A Designed Three-Helix Minibinder against a BON Domain-Containing Protein

The target is a BON domain-containing protein from a Caldilineaceae bacterium, and the sequence used may be one domain of it. BON domains are small folds found in many bacterial proteins.

Target sequence: MVTVQVRSTDPITAWRIRDVLACHPLLAGPRVDIQISADHDEVVLRGWVADTRLIPMAGRLARTSAGRRSVQVELQHQARCRGTAATSQTRAAGAR

The site lies mainly on two target helices. One supplies R16, D19, V20, A22, C23, P25 and L26, and the other R53, L54, M57, R60, L61 and T64. Loops add H24, P30, R31, A50, D51, A79 and R80. The surface is thus an apolar strip edged by arginines, with D19 as an acidic exception.

The binder is an 83-residue minibinder with three helices.

Starting design: SNSDPIDEEQLEIIVKIAKKIAKKYAKKIDAMDIDDDDDEKWAEAKKLIKDFLKELKKEVKKEAGGDKSLIRAADKFMKAMPP

Predicted complex (target, then binder):
């Protein structure tokens, strides 16, 4: 999920960046939780992604539409951990 | 003639097309339920992104008509999308 932070001083820019990120199939789903804020000088991406490869990709994609602003990527990797679902799937083929 | 940033009007067109296409690919990727250590599913997801980009380029070319500037902007935009 990609969202715009309420405190953005340039919410139009933040919404443009949100649309850019949300049009990517890997960033549109539940594997990310990215909050965007923007002002005249910078765009900040905060939150988490399920795969570390998504961090530099999100930054590159945001830079296509940030204009003169710097893009600060403050994303953390958090592996998908499903407390209820993680043990209900059986990987029977030789994993154990 | 430093045109590194994509024009905002062009970006709106590209994103509108991309959002439409991305819905079906995002659903396919979500249905895969990929975990971090599932390299096979991740490789399949990467193939889906390549297919998405091919379809996006095709639809942008159709929208552009003969506007090569829009096609170049879309190519620049798409360079950022592979993981």
């Amino acid at each position: 999920m990609v969202t715009v932070q309420v405190r953005s001083t340039d919410p139009i820019t933040a919404w443009r960046i949100r649309d850019v990120l949300a049009c990517h199939p890997l960033l549109a789903g539940p594997r990310v939780d990215i909050q965007i804020s923007a002002d005249h000088d910078e765009v900040v991406l905060r939150g988490w992604v399920a795969d570390t490869r998504l961090i530099p990709m999100a930054g590159r994609l945001a830079r296509t539409s940030a204009g003169r602003r710097s893009v600060q990527v403050e994303l953390q990797h958090q592996a998908r951990c499903r407390g209820t679902a993680a043990t209900s799937q059986t990987r029977a083929a030789g994993a154990r | 003639s430093n045109s590194d940033p994509i024009d905002e009007e062009q970006l709106e067109i590209i994103v509108k097309i991309a959002k439409k296409i991305a819905k079906k690919y995002a659903k396919k990727i979500d249905a895969m339920d990929i975990d971090d250590d599932d390299d096979e599913k991740w490789a399949e997801a990467k193939k889906l992104i390549k297919d998405f980009l091919k379809e996006l380029k095709k639809e942008v070319k159709k929208e552009a008509g003969g506007d090569k500037s829009l096609i170049r902007a879309a190519d620049k935009f798409m360079k950022a999308m592979p993981p």

In its modelled complex, helix 1 runs along the strip from R16 to P30 of the target, helix 2 covers P25, L26 and R53, and helix 3 sits near V20, H24 and L61. Structures and outcomes alike are computed, not measured, so whether any design really binds is unknown. Each trial alters the best design so far, called the parent, and a change replaces the parent only if it is predicted to improve binding.

1. Trial 1 makes the change I34D in the binder's loop between helices 1 and 2. In the parent, I34 makes only marginal contact with target R31. The change is predicted to be tolerated, with binding about level, and the parent stays. D34 finds no lasting partner on the target, while D36 loses H77 and A79. A residue that touched so little probably had little to lose.

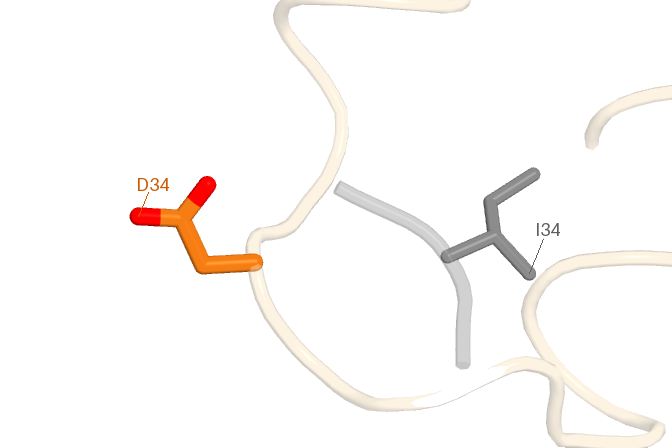
Close-up of I34D, with the old side chain gray and the new one orange; no target residue is close enough to be drawn. Each close-up shows one of several predicted models, with close polar atoms joined by dashes; the description keeps to bonds found in a majority of the models.

2. Trial 2 makes the change A22N, midway along helix 1, where the binder's A22 packs against target C23 and P25. The change is predicted to improve binding, and N22 is carried into the parent. The asparagine keeps both contacts, and its side chain adds a hydrogen bond to the backbone of the target's own A22. A likely reason is that this side chain is small enough to pack and polar enough to bond.

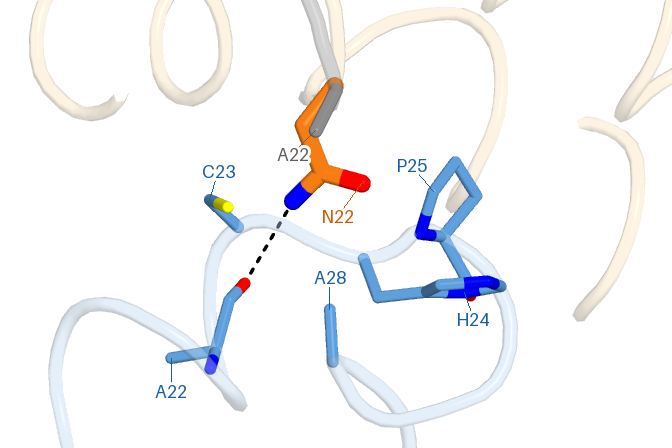
Close-up of A22N beside target residues A22, C23, H24, P25 and A28.

3. Trial 3 joins two changes, I29V/A80L. I29, late in helix 1, packs on target P25 and L26; A80, near the end of helix 3, packs on R60 and L61. Together they are predicted to be advantageous, and both enter the parent. V29 keeps its two neighbors, whereas L80 exchanges its packing for a backbone hydrogen bond to R60. N22 also gains a bond to the backbone of C23. The contacts do not show which change matters more.

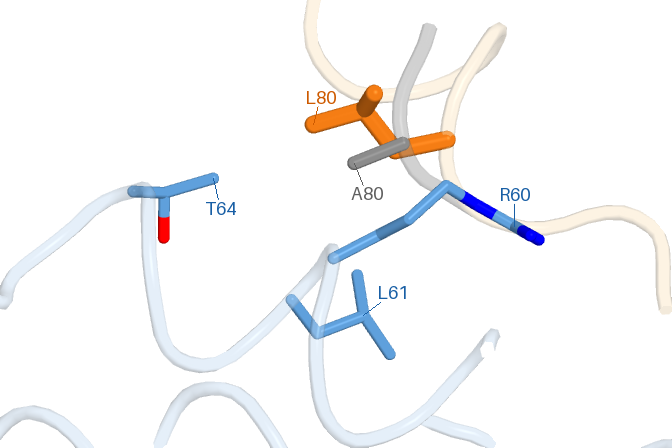
Close-up of A80L beside target residues R60, L61 and T64.

4. Trial 4 returns to the loop with I34A. In the new parent, the backbone of I34 hydrogen-bonds to target R31. Trimming the side chain is predicted to be tolerated, leaving binding much the same, and the parent is kept. A34 only grazes R31 and R80, and the backbone bond is gone. That bond seems to contribute little to the predicted strength.

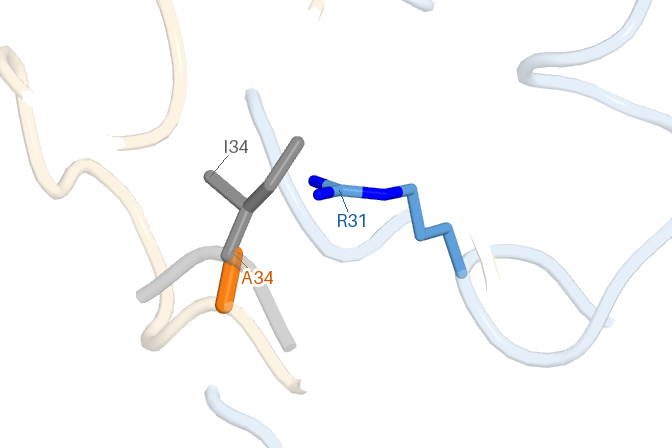
Close-up of I34A beside target residue R31.

5. Trial 5 repeats I34D, now in the new parent, where the backbone of I34 bonds to R31. Predicted binding is again about unchanged, so the parent remains. This time D34 forms a salt bridge with target R80, as opposite charges allow. The gain may be offset by the lost backbone bond and by P83 of the binder letting go of L26.

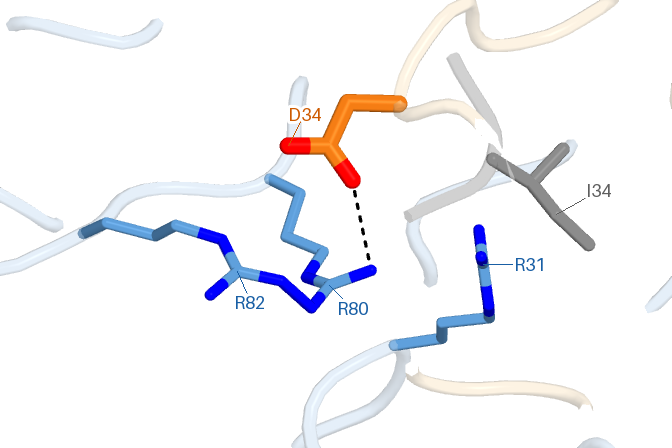
Close-up of I34D in the later parent, beside target residues R31, R80 and R82.

6. Trial 6 makes the change D36Y, in the same loop, where D36 packs on target A79. The change is predicted to be tolerated, neither raising nor lowering binding appreciably, and the parent stands. Y36 reaches much further, packing on L26, R31, A50 and D51, while its backbone bonds to R53. The contacts do not explain why this broader reach brings no predicted gain.

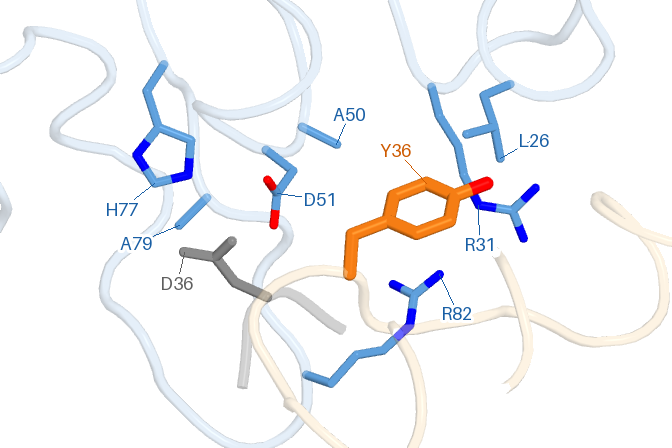
Close-up of D36Y beside target residues L26, R31, A50, D51, H77, A79 and R82.

7. Trial 7 tests I34Y, which places an aromatic ring where I34 offers R31 a backbone hydrogen bond. It too is predicted to be tolerated, at about the parent's level, and is not carried forward. Y34 keeps the backbone bond and packs on R31, and nearby D30 of the binder gains a salt bridge with R80. P83 loses L26, which may cancel part of the benefit.

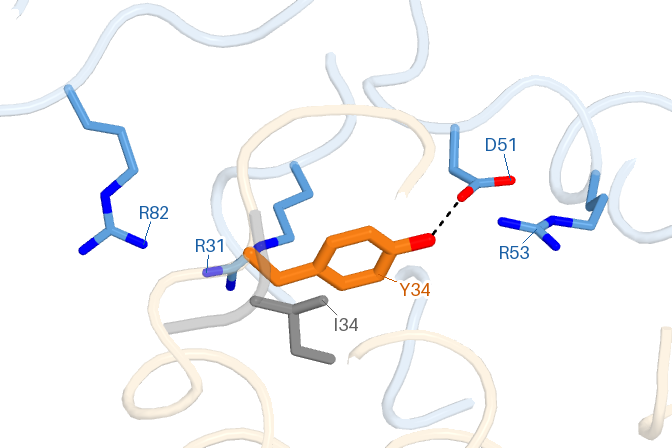
Close-up of I34Y beside target residues R31, D51, R53 and R82.

8. Trial 8 makes the change F77Y in helix 3, where the phenylalanine packs on target V20, C23 and L61. The change is predicted to impair binding, and the parent is retained. Y77 keeps all three contacts, and its side chain even bonds to the backbone of V20. The added hydroxyl probably sits poorly among mostly apolar neighbors, at a cost the new bond does not repay.

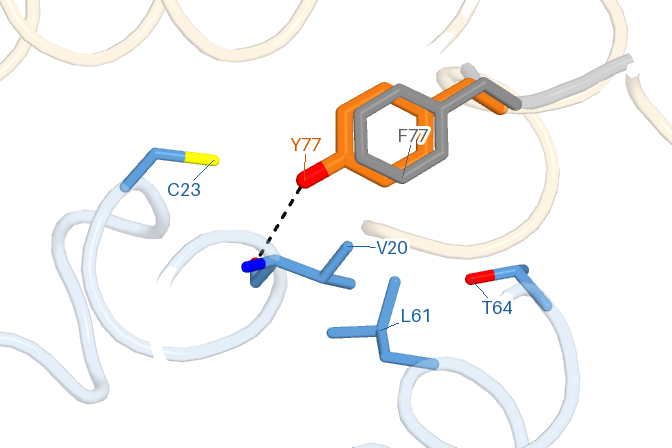
Close-up of F77Y beside target residues V20, C23, L61 and T64.

9. Trial 9 combines E8D/L80E. E8, near the start of helix 1, packs on target R16 and forms a salt bridge with it; L80 holds R60 through its backbone. The pair is predicted to be damaging, and the parent stays. D8 keeps the salt bridge but, perhaps because it is shorter, no longer packs on R16. E80 keeps the backbone bond, adds a salt bridge with R60 and packs on T64. Which change does the harm cannot be told.

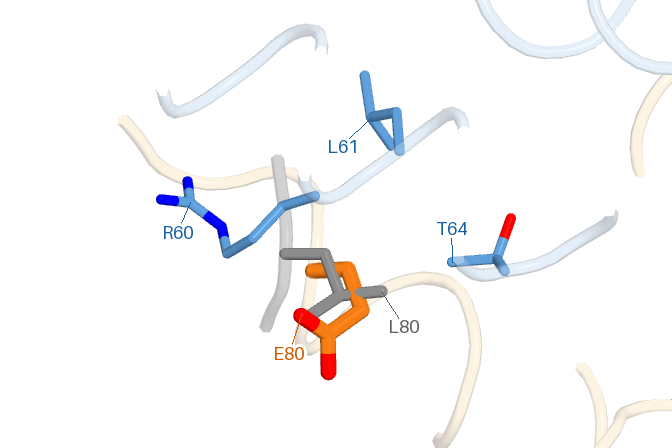
Close-up of L80E beside target residues R60, L61 and T64.

10. Trial 10 makes the change D33F, in the loop, where D33 lies at the edge of contact with target R31 and R80. The outcome is predicted to be neutral: the change is tolerated and the parent continues. F33 now packs on R31. An aromatic ring can rest against an arginine, but the swap also removes a negative charge near two positive residues, so the effects may balance.

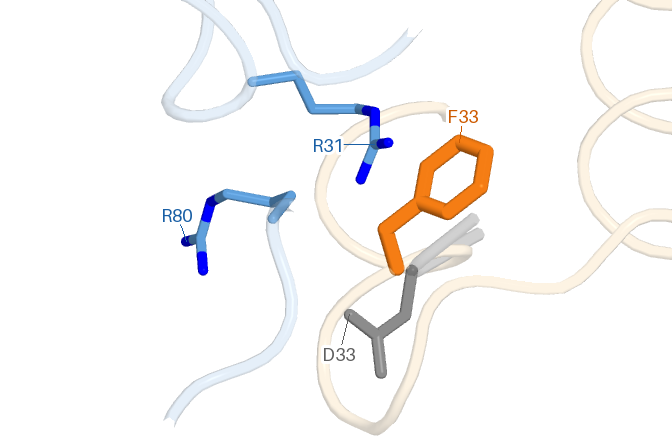
Close-up of D33F beside target residues R31 and R80.

11. Trial 11 pairs V15N/N22I, both in helix 1. V15 packs on target D19, V20 and C23; N22 packs on C23 and P25, and its side chain bonds to the backbones of A22 and C23. The pair is predicted to impair binding, and the parent is unchanged. N15 keeps only C23. I22 packs more widely, on C23, H24, P25 and A28, but cannot make the side-chain bonds. Either loss could be responsible.

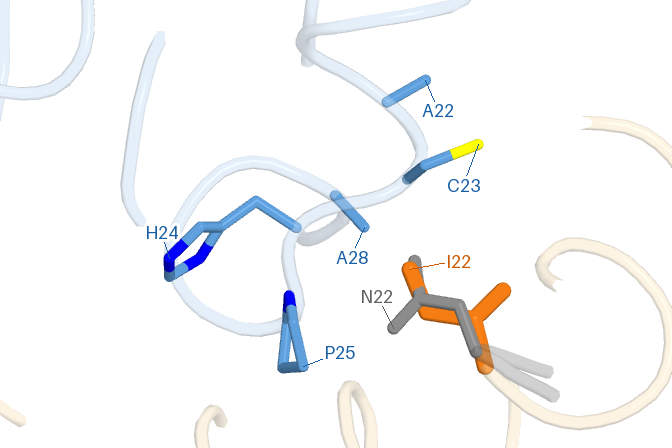
Close-up of N22I beside target residues A22, C23, H24, P25 and A28.

12. Trial 12 makes the change M81E at the end of helix 3, where M81 packs on target H24 and bonds to it through its backbone. The change is predicted to be severely damaging, by a large margin, and the parent is kept. E81 loses H24 entirely and only brushes R60, and N22 loses its bond to C23. A charged side chain is probably a poor substitute for an apolar one here.

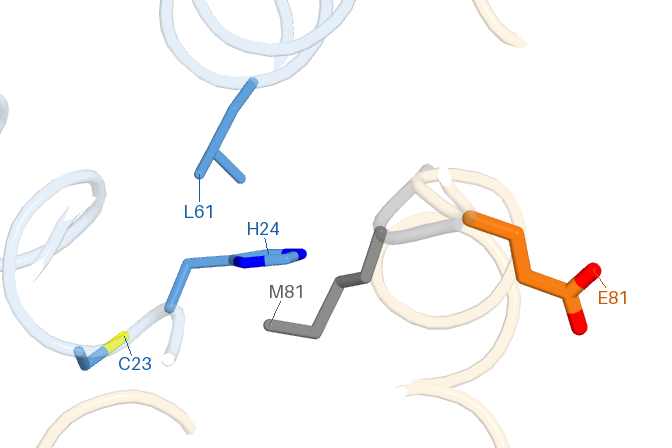
Close-up of M81E beside target residues C23, H24 and L61.

13. Trial 13 makes the change I49V in helix 2, where the isoleucine packs on target H24, P25 and L26. Predicted binding holds steady; the change is tolerated and the parent remains. V49 keeps H24 and L26 but gives up P25, while N22 gains packing and a bond at H24. Valine is slightly smaller yet still apolar, which may be why little changes.

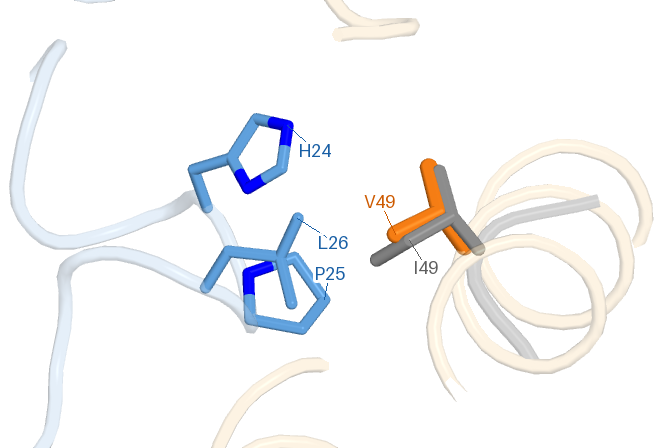
Close-up of I49V beside target residues H24, P25 and L26.

14. Trial 14 makes the change V29Y, late in helix 1, where V29 packs on target P25 and L26. It is predicted to be tolerated, with no clear difference, and the parent stays. Y29 keeps L26 and exchanges P25 for R31, while the binder's A26 picks up P25. The larger ring apparently finds room, but P83 loses L26, so gains and losses may cancel.

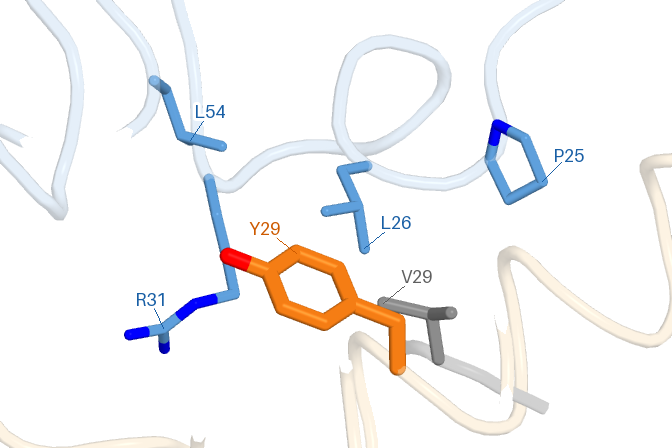
Close-up of V29Y beside target residues P25, L26, R31 and L54.

15. Trial 15 joins V29I/F77M. V29 packs on target P25 and L26, and F77 on V20, C23 and L61. Together they are predicted to be damaging, and the parent is retained. I29 keeps both its contacts, but M77 makes only marginal ones with its three. Loss of the aromatic ring is the likelier cause, though the pair does not isolate it.

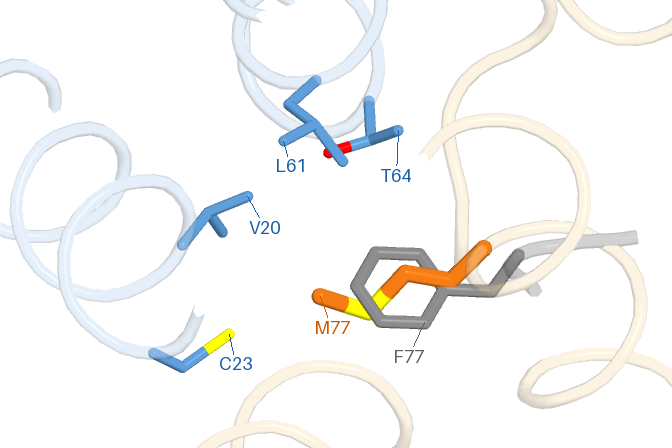
Close-up of F77M beside target residues V20, C23, L61 and T64.

16. Trial 16 combines V15I/F52W. V15 packs on target D19, V20 and C23, and F52, in helix 2, on P25. The pair is predicted to impair binding, and the parent stands. I15 loses C23, W52 adds H24 to P25, and N22 no longer packs on P25. Added bulk may disturb the fit, but neither change can be singled out.

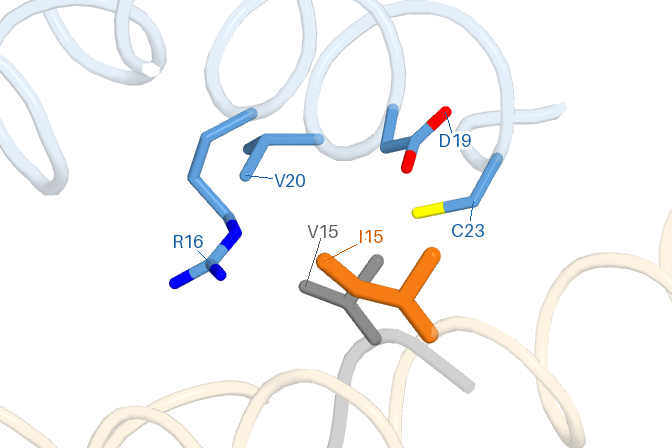
Close-up of V15I beside target residues R16, D19, V20 and C23.

The best design overall is therefore the parent formed in trial 3, which carries A22N, I29V and A80L and is predicted to bind better than the starting design.

Final design: SNSDPIDEEQLEIIVKIAKKINKKYAKKVDAMDIDDDDDEKWAEAKKLIKDFLKELKKEVKKEAGGDKSLIRAADKFMKLMPP

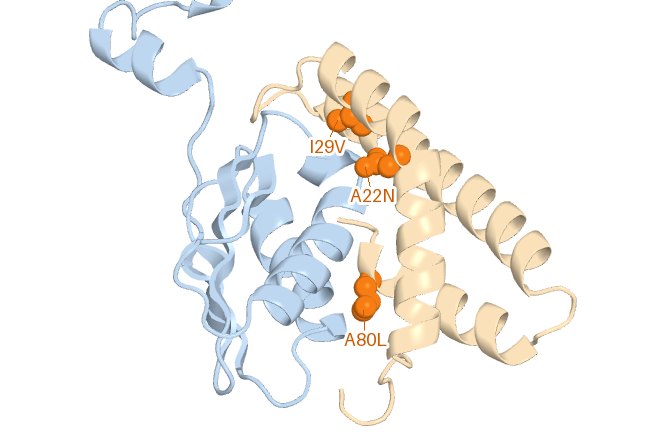
The whole final complex, with the target pale blue, the binder pale orange and the side chains that differ from the start shown as orange spheres.

What this target wants from a binder, as far as the predictions go, is an apolar core with a few well-placed polar groups. Position 77 favors phenylalanine against V20, C23 and L61: tyrosine alone is predicted to do harm, and methionine does so in company with another change. Position 81 favors an apolar side chain at H24, and glutamate there is the change to avoid most firmly. Position 22 favors a small side chain that can both pack on C23 and bond to the target backbone; asparagine is predicted to beat alanine, while isoleucine is tested only in a losing pair.

Other lessons are softer. Valine at 15, phenylalanine at 52, glutamate at 8 opposite R16 and leucine at 80 are best left alone, since their replacements fail only in pairs. Positions 29 and 49 need apolar contact with the P25 and L26 region but are less strict about shape: tyrosine is tolerated at 29, and valine at 49. In the loop, positions 33, 34 and 36 accept every change tried without predicted gain, even when new contacts with the arginines appear. The predictions therefore favor protecting the helix contacts first, and not counting on extra loop contacts to strengthen binding.